Client: The target is a DinB-like domain-containing protein from the Terrabacteria group, with this sequence: MQVNWHAEVSAQLTWYWDHVFRPSLEGLTDEEYLWEPVGNCWTVRPAGNGAFRCDWSWPTPTPPPFTTIAWRLCHLGANVMGIRANQHFGDGALTIEGIRWPGRAKDAVDFVEQAYRDWTSGVAALDEAGLARRSGYYEGPFSDQPLATLVLHVNREVVHHAAGIAQLRELYRDRRTIIPPPRPH

The starting design is a 69-residue minibinder: SEDDEDKDAFEGWLELLKLIRKSGLSEEEADKLVRDFWKKVRKKMPAKNYKRFVSQFALGNPDGDSPFL

Predicted complex (target, then binder):
Amino acid sequence: MQVNWHAEVSAQLTWYWDHVFRPSLEGLTDEEYLWEPVGNCWTVRPAGNGAFRCDWSWPTPTPPPFTTIAWRLCHLGANVMGIRANQHFGDGALTIEGIRWPGRAKDAVDFVEQAYRDWTSGVAALDEAGLARRSGYYEGPFSDQPLATLVLHVNREVVHHAAGIAQLRELYRDRRTIIPPPRPH
Amino acid sequence: SEDDEDKDAFEGWLELLKLIRKSGLSEEEADKLVRDFWKKVRKKMPAKNYKRFVSQFALGNPDGDSPFL
Repeated sequence: MQVNWHAEVSAQLTWYWDHVFRPSLEGLTDEEYLWEPVGNCWTVRPAGNGAFRCDWSWPTPTPPPFTTIAWRLCHLGANVMGIRANQHFGDGALTIEGIRWPGRAKDAVDFVEQAYRDWTSGVAALDEAGLARRSGYYEGPFSDQPLATLVLHVNREVVHHAAGIAQLRELYRDRRTIIPPPRPH
Repeated sequence: SEDDEDKDAFEGWLELLKLIRKSGLSEEEADKLVRDFWKKVRKKMPAKNYKRFVSQFALGNPDGDSPFL
């Protein structure tokens, strides 16, 4: 039996999305979306005139900041899939500066769903020869890697952040029973 | 310092992308500039620091791409 690696790599993401991740977002409220369980989180914040911004700096602070559900959804919708889909499969006009960051849970779900559709439709239009081509200059230091490496990276990023969101949702559900730290003097 | 070199490299990358976006370069020309840029960054950094830097860059967040996995 020959393996259709395009189908296998694509299905890894699409099966996970349909059966695990998208269902896990049902009932997400704005309070939960923005919940900061610890100080100094990276999250989505008001930026004036009804706009929002997503926390970010380079290099990443030490220790790395805790990330909220809002930050993780926005990271998936912008950095992981949305901008990449536009760069690799669209006109390349979408930049980080052009992102309208979602301040509310419903808008974030719509945002990440649109990015997911843009990314997965672009990948679905490839064949195995397309997956073997170089990722190209948008991917910076990884520009010489096969596009398949990028597709596998996106799959990994979605699984990773989706698991973080699921964990945060469990913590939020049970937040009234979280054991507090010892009080400082 | 390491943090200053990382910031310089990242800022240089952002400026290169802006230049490419407005320049009308072919993909081949853009690929060459980007390849040459990252070769220079790699030469300036110790291999351990370069790996850490590009891991954070390419993967774009502190949680998903931590090198301790």

Where does it sit?

Consultant: Its helices cover the target's Trp58 and a loop running from Arg133 to Gln145. Its tail reaches target helices bearing Arg84, His153, Glu157 and His160. All structures and binding verdicts here are computed predictions, not measurements.

Client: Every swap is in the binder, and each variant is compared with the incumbent, the best design so far. Take E27Q, F53R and V54K. Glu27 grazes target Tyr137, Phe53 rests on target Trp58, and Val54 on target Pro141 and Phe142. Harmful or helpful?

Consultant: Predicted to be harmful. The variant cannot be placed reliably, so its contacts are unknown. Two positive charges facing nonpolar rings are a plausible cause.

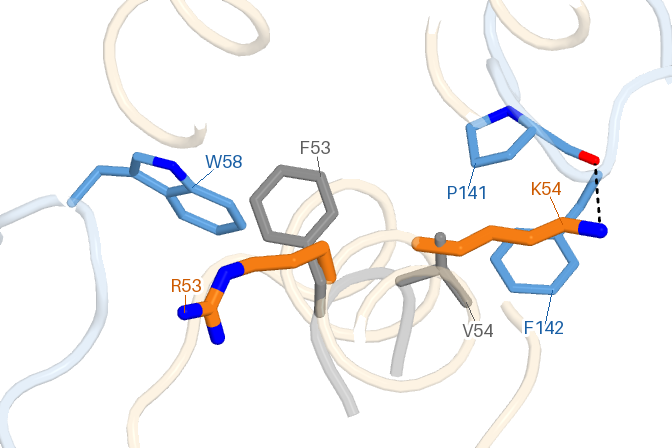
V54K and F53R near target Trp58, Pro141 and Phe142, with old side chains gray, new ones orange and target residues blue. Throughout, dashed lines are the polar contacts of just the one model drawn; the description keeps to bonds found in a majority of the models.

Client: Now F10L, W38F and L59D. Phe10 touches target Trp56 and Trp58, Trp38 covers target Gly140 and Pro141, and Leu59 meets target His153. Does binding rise?

Consultant: Yes, predicted binding rises, making this the incumbent. Leu10 keeps target Trp58, and Phe38 covers the same pair. Asp59 forms a salt bridge with target Arg84 and hydrogen-bonds to target His153. An acid seems to suit this polar patch despite the target's nearby Glu157, though the three swaps share the credit.

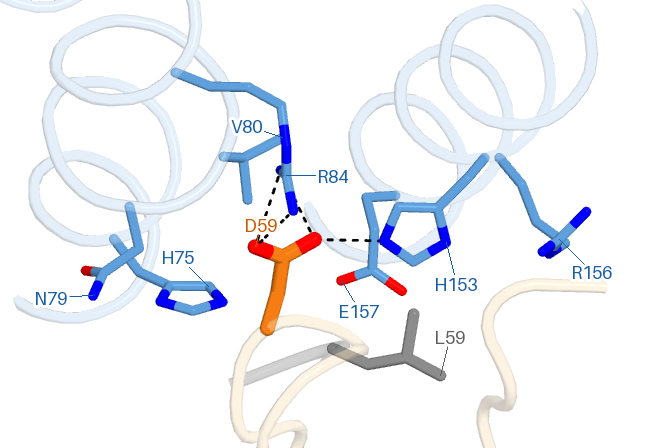
L59D among target His75, Arg84, His153 and Glu157.

Client: What about F38Y and F68L? Phe38 lies on target Gly140 and Pro141, and Phe68 against target Phe142, Gln145, Thr149, Leu150 and His153. Affinity-enhancing or affinity-reducing?

Consultant: Expected to be reducing. Tyr38 keeps its partners, but Leu68 finds no lasting contact. Losing the tail's packing may be the cost.

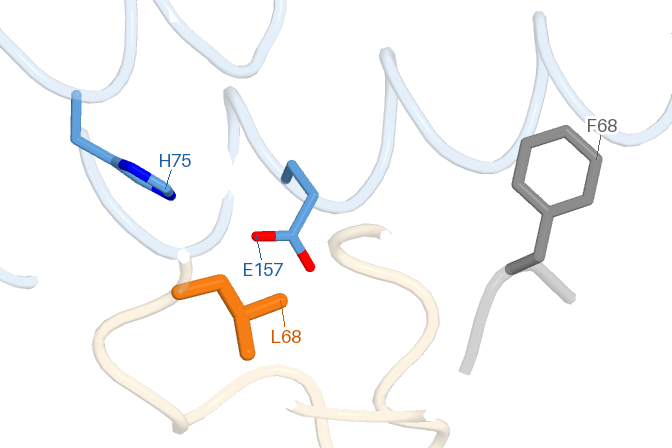
F68L with target His75 and Glu157, the old binder overlaid on the new pose.

Client: Consider W13Y and R35D. Trp13 rests on target Gly140, and Arg35 sits near target Arg134. Do they hurt or help?

Consultant: They are predicted to help, and both carry forward. Tyr13 still touches target Gly140 and adds hydrogen bonds to the target backbone at Tyr137, Tyr138 and Gly140. Asp35 replaces repulsion with a salt bridge to target Arg134 and hydrogen-bonds to target Ser143. Either change could explain the gain.

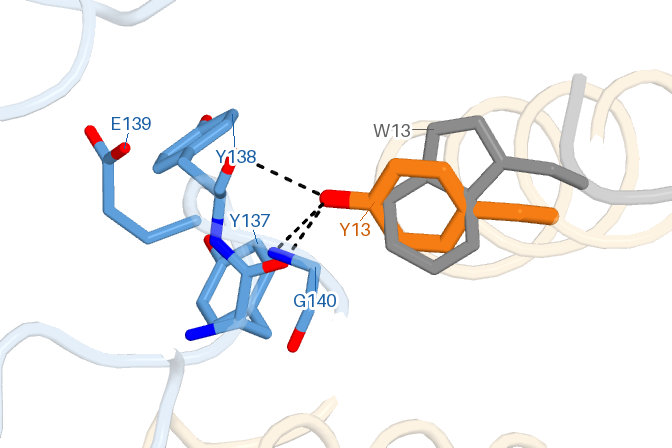
W13Y beside target Tyr137, Tyr138 and Gly140.

Client: Take D31E, V54I, F57Y and F68R. Asp31 pairs with target Arg134 and bonds to the target's Tyr137 backbone. Val54 touches target Pro141 and Phe142, and Phe57 target Trp58 and Pro141. Phe68 has no stable partner in this incumbent. Does binding go up?

Consultant: No, it falls in the prediction. Glu31 and Ile54 preserve their contacts, Tyr57 trades target Trp58 for Phe142, and Arg68 hydrogen-bonds to target Gln87 and the Tyr138 backbone. The contacts offer no clear explanation.

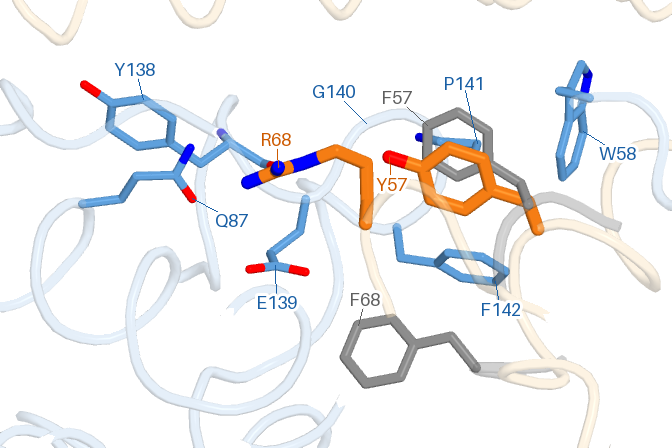
F68R and F57Y near target Trp58, Gln87, Tyr138 and Phe142, the old binder overlaid on the new pose.

Client: And E27Y with V54I? Glu27 only brushes target Tyr137, while Val54 meets target Pro141 and Phe142. Is affinity enhanced or reduced?

Consultant: Expected to be reduced. Tyr27 settles against target Tyr137, but Ile54 loses target Phe142, and Asp31 stops packing against target Arg134. The extra bulk may disturb the fit.

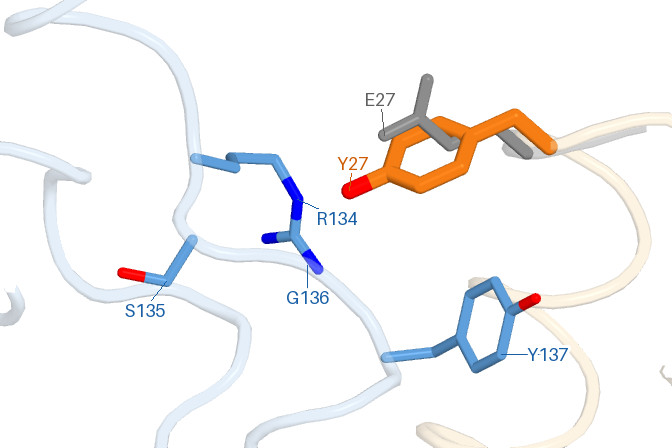
E27Y near target Arg134 and Tyr137.

Client: Now L10N, L17I, D35N and L69N. Leu10 touches target Trp58, Leu17 touches target Tyr137, Asp35 engages target Arg134 and Ser143, and Leu69 has no settled contact. Harmful or helpful to the complex?

Consultant: Harmful, by prediction. Asn10 and Ile17 keep their partners, and Asn69 stays free. Neutral Asn35 still bonds to target Ser143 but cannot form the salt bridge, and Tyr13 loses its bonds to target Tyr137 and Tyr138. Both losses probably matter.

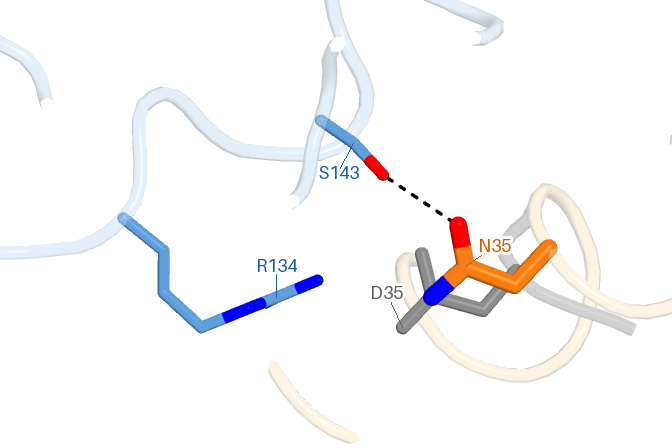
D35N beside target Arg134 and Ser143.

Client: Next come A30R and N61F. Ala30 lies against target Tyr137, and Asn61 skims target Trp71, His75, Glu157 and His160. Does binding rise?

Consultant: No, modelled binding falls. Arg30 hydrogen-bonds to target Tyr137 and Phe61 reaches target Thr67, but Leu17 loses target Tyr137 and Tyr13 its bond to target Tyr138. The larger side chains may displace useful contacts.

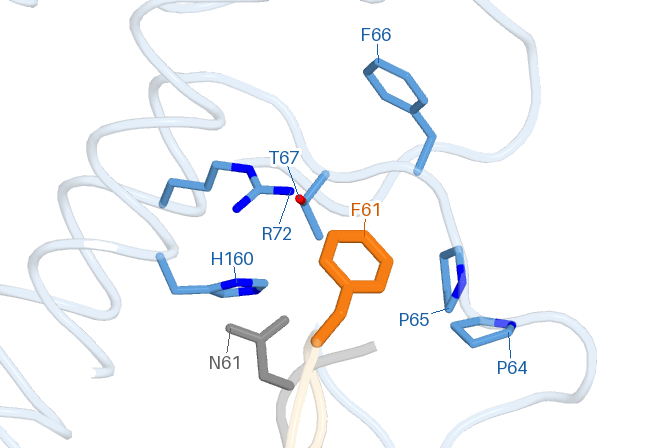
N61F near target Thr67, Arg72 and His160, the old binder overlaid on the new pose.

Client: What of D31L and D35Q? Both aspartates pair with target Arg134. Asp31 also bonds to the target's Tyr137 backbone, and Asp35 to target Ser143. Enhancing or reducing?

Consultant: Expected to be reducing. Leu31 merely leans on target Ser143, and Gln35 hardly reaches the loop. Target Arg134 loses both acidic partners and the hydrogen bonds go too, which likely explains it.

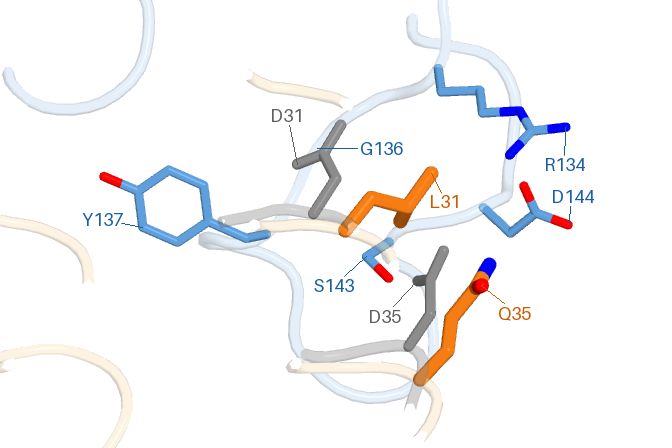
D31L and D35Q near target Arg134, Tyr137 and Ser143.

Client: Take Y13W and S66F. Tyr13 bonds to the target backbone at Tyr137, Tyr138 and Gly140, while Ser66 has no regular partner. Do they harm or help?

Consultant: The prediction is harm. Phe66 gains target Trp58, but Trp13 only rests on target Gly140. Without tyrosine's hydroxyl the backbone bonds vanish, and the added packing apparently cannot compensate.

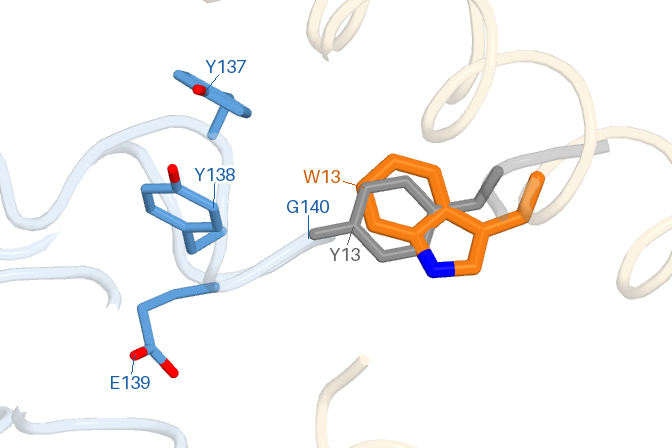
Y13W beside target Tyr137, Tyr138 and Gly140.

Client: Consider E27V, F57T and D65T. Glu27 grazes target Tyr137, Phe57 touches target Trp58 and Pro141, and Asp65 holds nothing consistently. Does binding increase?

Consultant: No, it is computed to fall. Little changes at 27 or 65, while Thr57 keeps target Trp58 and loses Pro141. Threonine is probably too short to span both.

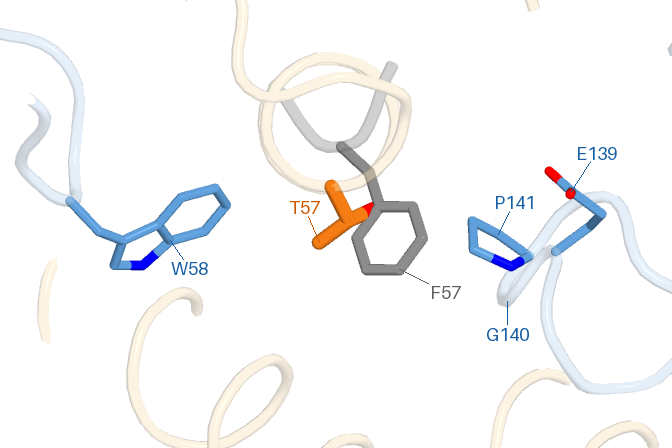
F57T near target Trp58 and Pro141.

Client: Now D31N, F38I and V54T. Asp31 engages target Arg134 and the Tyr137 backbone, Phe38 covers target Gly140 and Pro141, and Val54 meets target Pro141 and Phe142. Affinity-enhancing or affinity-reducing?

Consultant: Expected to be enhancing, so this becomes the incumbent. Asn31 gives up the salt bridge but keeps the backbone bond, suggesting that charge is dispensable there while Asp35 remains. Ile38 and Thr54 keep their partners. The pose moves, with Phe53 and Phe57 leaving target Trp58 and gaining target Pro141 and Glu139, respectively. That reseating may be the benefit.

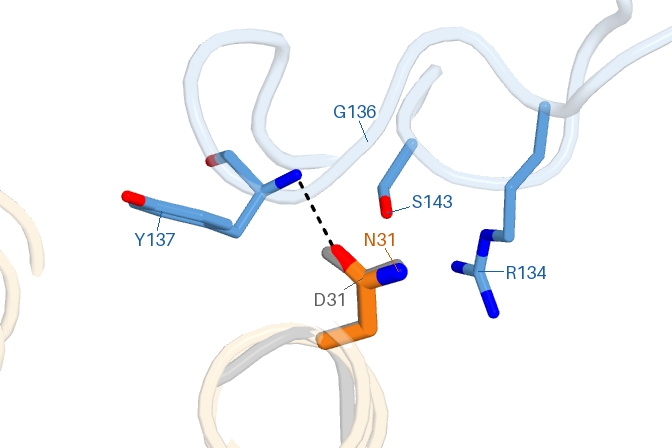
D31N beside target Arg134 and Tyr137.

Client: And Y13V with F53Y? Tyr13 has its bonds to the target loop's backbone, and Phe53 now rests on target Pro141. Harmful or helpful?

Consultant: Predicted to be very harmful. Val13 scarcely reaches target Gly140, Tyr53 turns to target Trp58, and Phe57 loses target Glu139 and Phe142. Valine offers neither reach nor a hydroxyl, which probably loosens the hold on the loop.

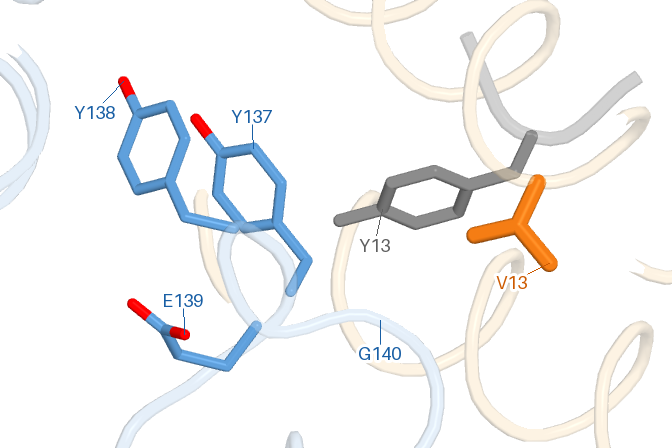
Y13V near target Tyr137, Tyr138 and Gly140.

Client: Take D6M, R21K, I38F and D65L. Asp6 touches target Trp58, and Arg21 bonds to the target backbone at Asp91 and Gly92. Ile38 covers target Gly140 and Pro141, and Asp65 has no fixed partner. Does binding rise?

Consultant: Yes, it is predicted to rise, and all four are kept. Met6 lies across target Trp58 and Pro59, Lys21 loses the backbone bonds, Phe38 covers the same pair, and Leu65 stays free. Lys7, Phe53 and Gln56 also gain contacts with target Pro59, Trp58 and Thr60, respectively. Better coverage of that largely nonpolar patch is a reasonable explanation.

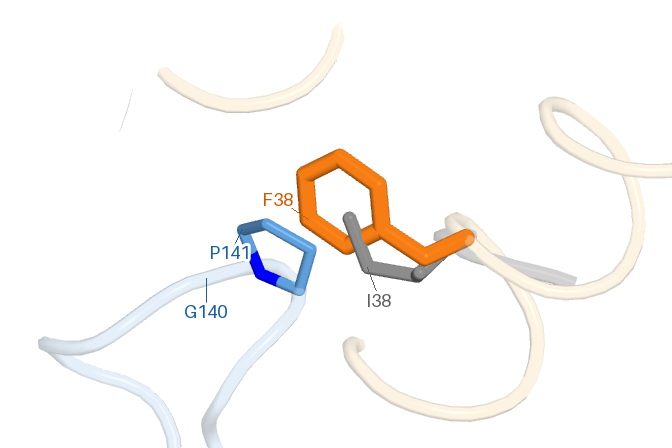
I38F against target Gly140 and Pro141.

Client: What about F68L and L69V? Phe68 is back against target Phe142, Gln145, Thr149, Leu150 and His153, while Leu69 brushes target Gln145, Thr149 and Arg156. Is affinity enhanced or reduced?

Consultant: Expected to be neither, so the incumbent stays. Leu68 keeps only target His153, but Val69 picks up target Phe142 and Gln145, and Pro67 also meets target Phe142. The neighbors seem to make up for the missing ring, as they apparently did not with the earlier F68L.

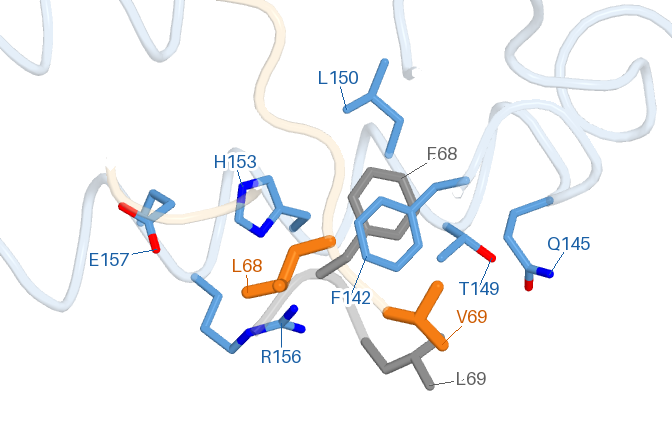
F68L and L69V near target Phe142, Gln145 and His153.

Client: Consider Y13F, F53H, P67G and F68Q. Tyr13 bonds to the target loop, and Phe53 rests on target Trp58. Pro67's backbone bonds to target His153 and Arg156, and Phe68 lies between target Phe142 and His153. Do they hurt or help?

Consultant: They are predicted to hurt badly. Phe13 touches target Gly140 without hydrogen bonds, His53 hardly meets target Trp58, and Gly67 and Gln68 lose their hold as the pose changes. Several anchors weaken together, so none can be blamed alone.

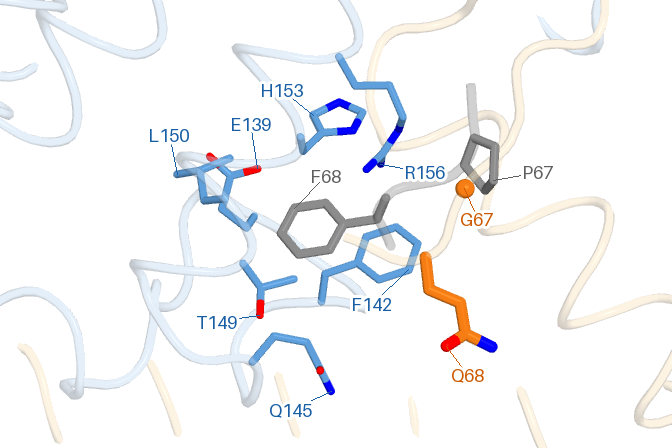
F68Q and P67G near target Phe142, His153 and Arg156.

Client: Which design comes out best overall?

Consultant: The one completed by D6M, R21K, I38F and D65L. It has a confidently modelled interface and is predicted to bind far better than the start: SEDDEMKDALEGYLELLKLIKKSGLSEEEANKLVDDFFKKVRKKMPAKNYKRFTSQFADGNPDGLSPFL

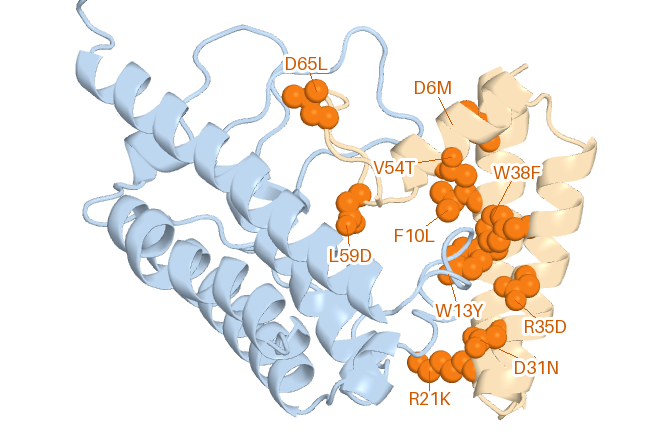
The final complex, with the target pale blue, the binder pale orange and side chains that differ from the start as orange spheres.

Client: So what does this target want from a binder?

Consultant: The swaps came in groups, so individual preferences are inferences. Along the target's long loop, the predictions favor Tyr13, whose hydroxyl can reach the backbone, Asp35 opposite target Arg134, and a short hydrogen-bonding residue such as Asn31. Target Gly140, Pro141 and Phe142 suit Phe38 and Phe57, with compact Thr54 alongside. Target Trp58 and Pro59 suit nonpolar cover from Met6, Leu10 and Phe53. In the tail, they favor Asp59 facing target Arg84, with Pro67 and nonpolar packing at 68 near target His153.

They disfavor replacing Tyr13, removing the acid at 35, shrinking Phe57, putting positive charges at 53 and 54, adding bulk at 30 and 61, and making the tail's end flexible and polar.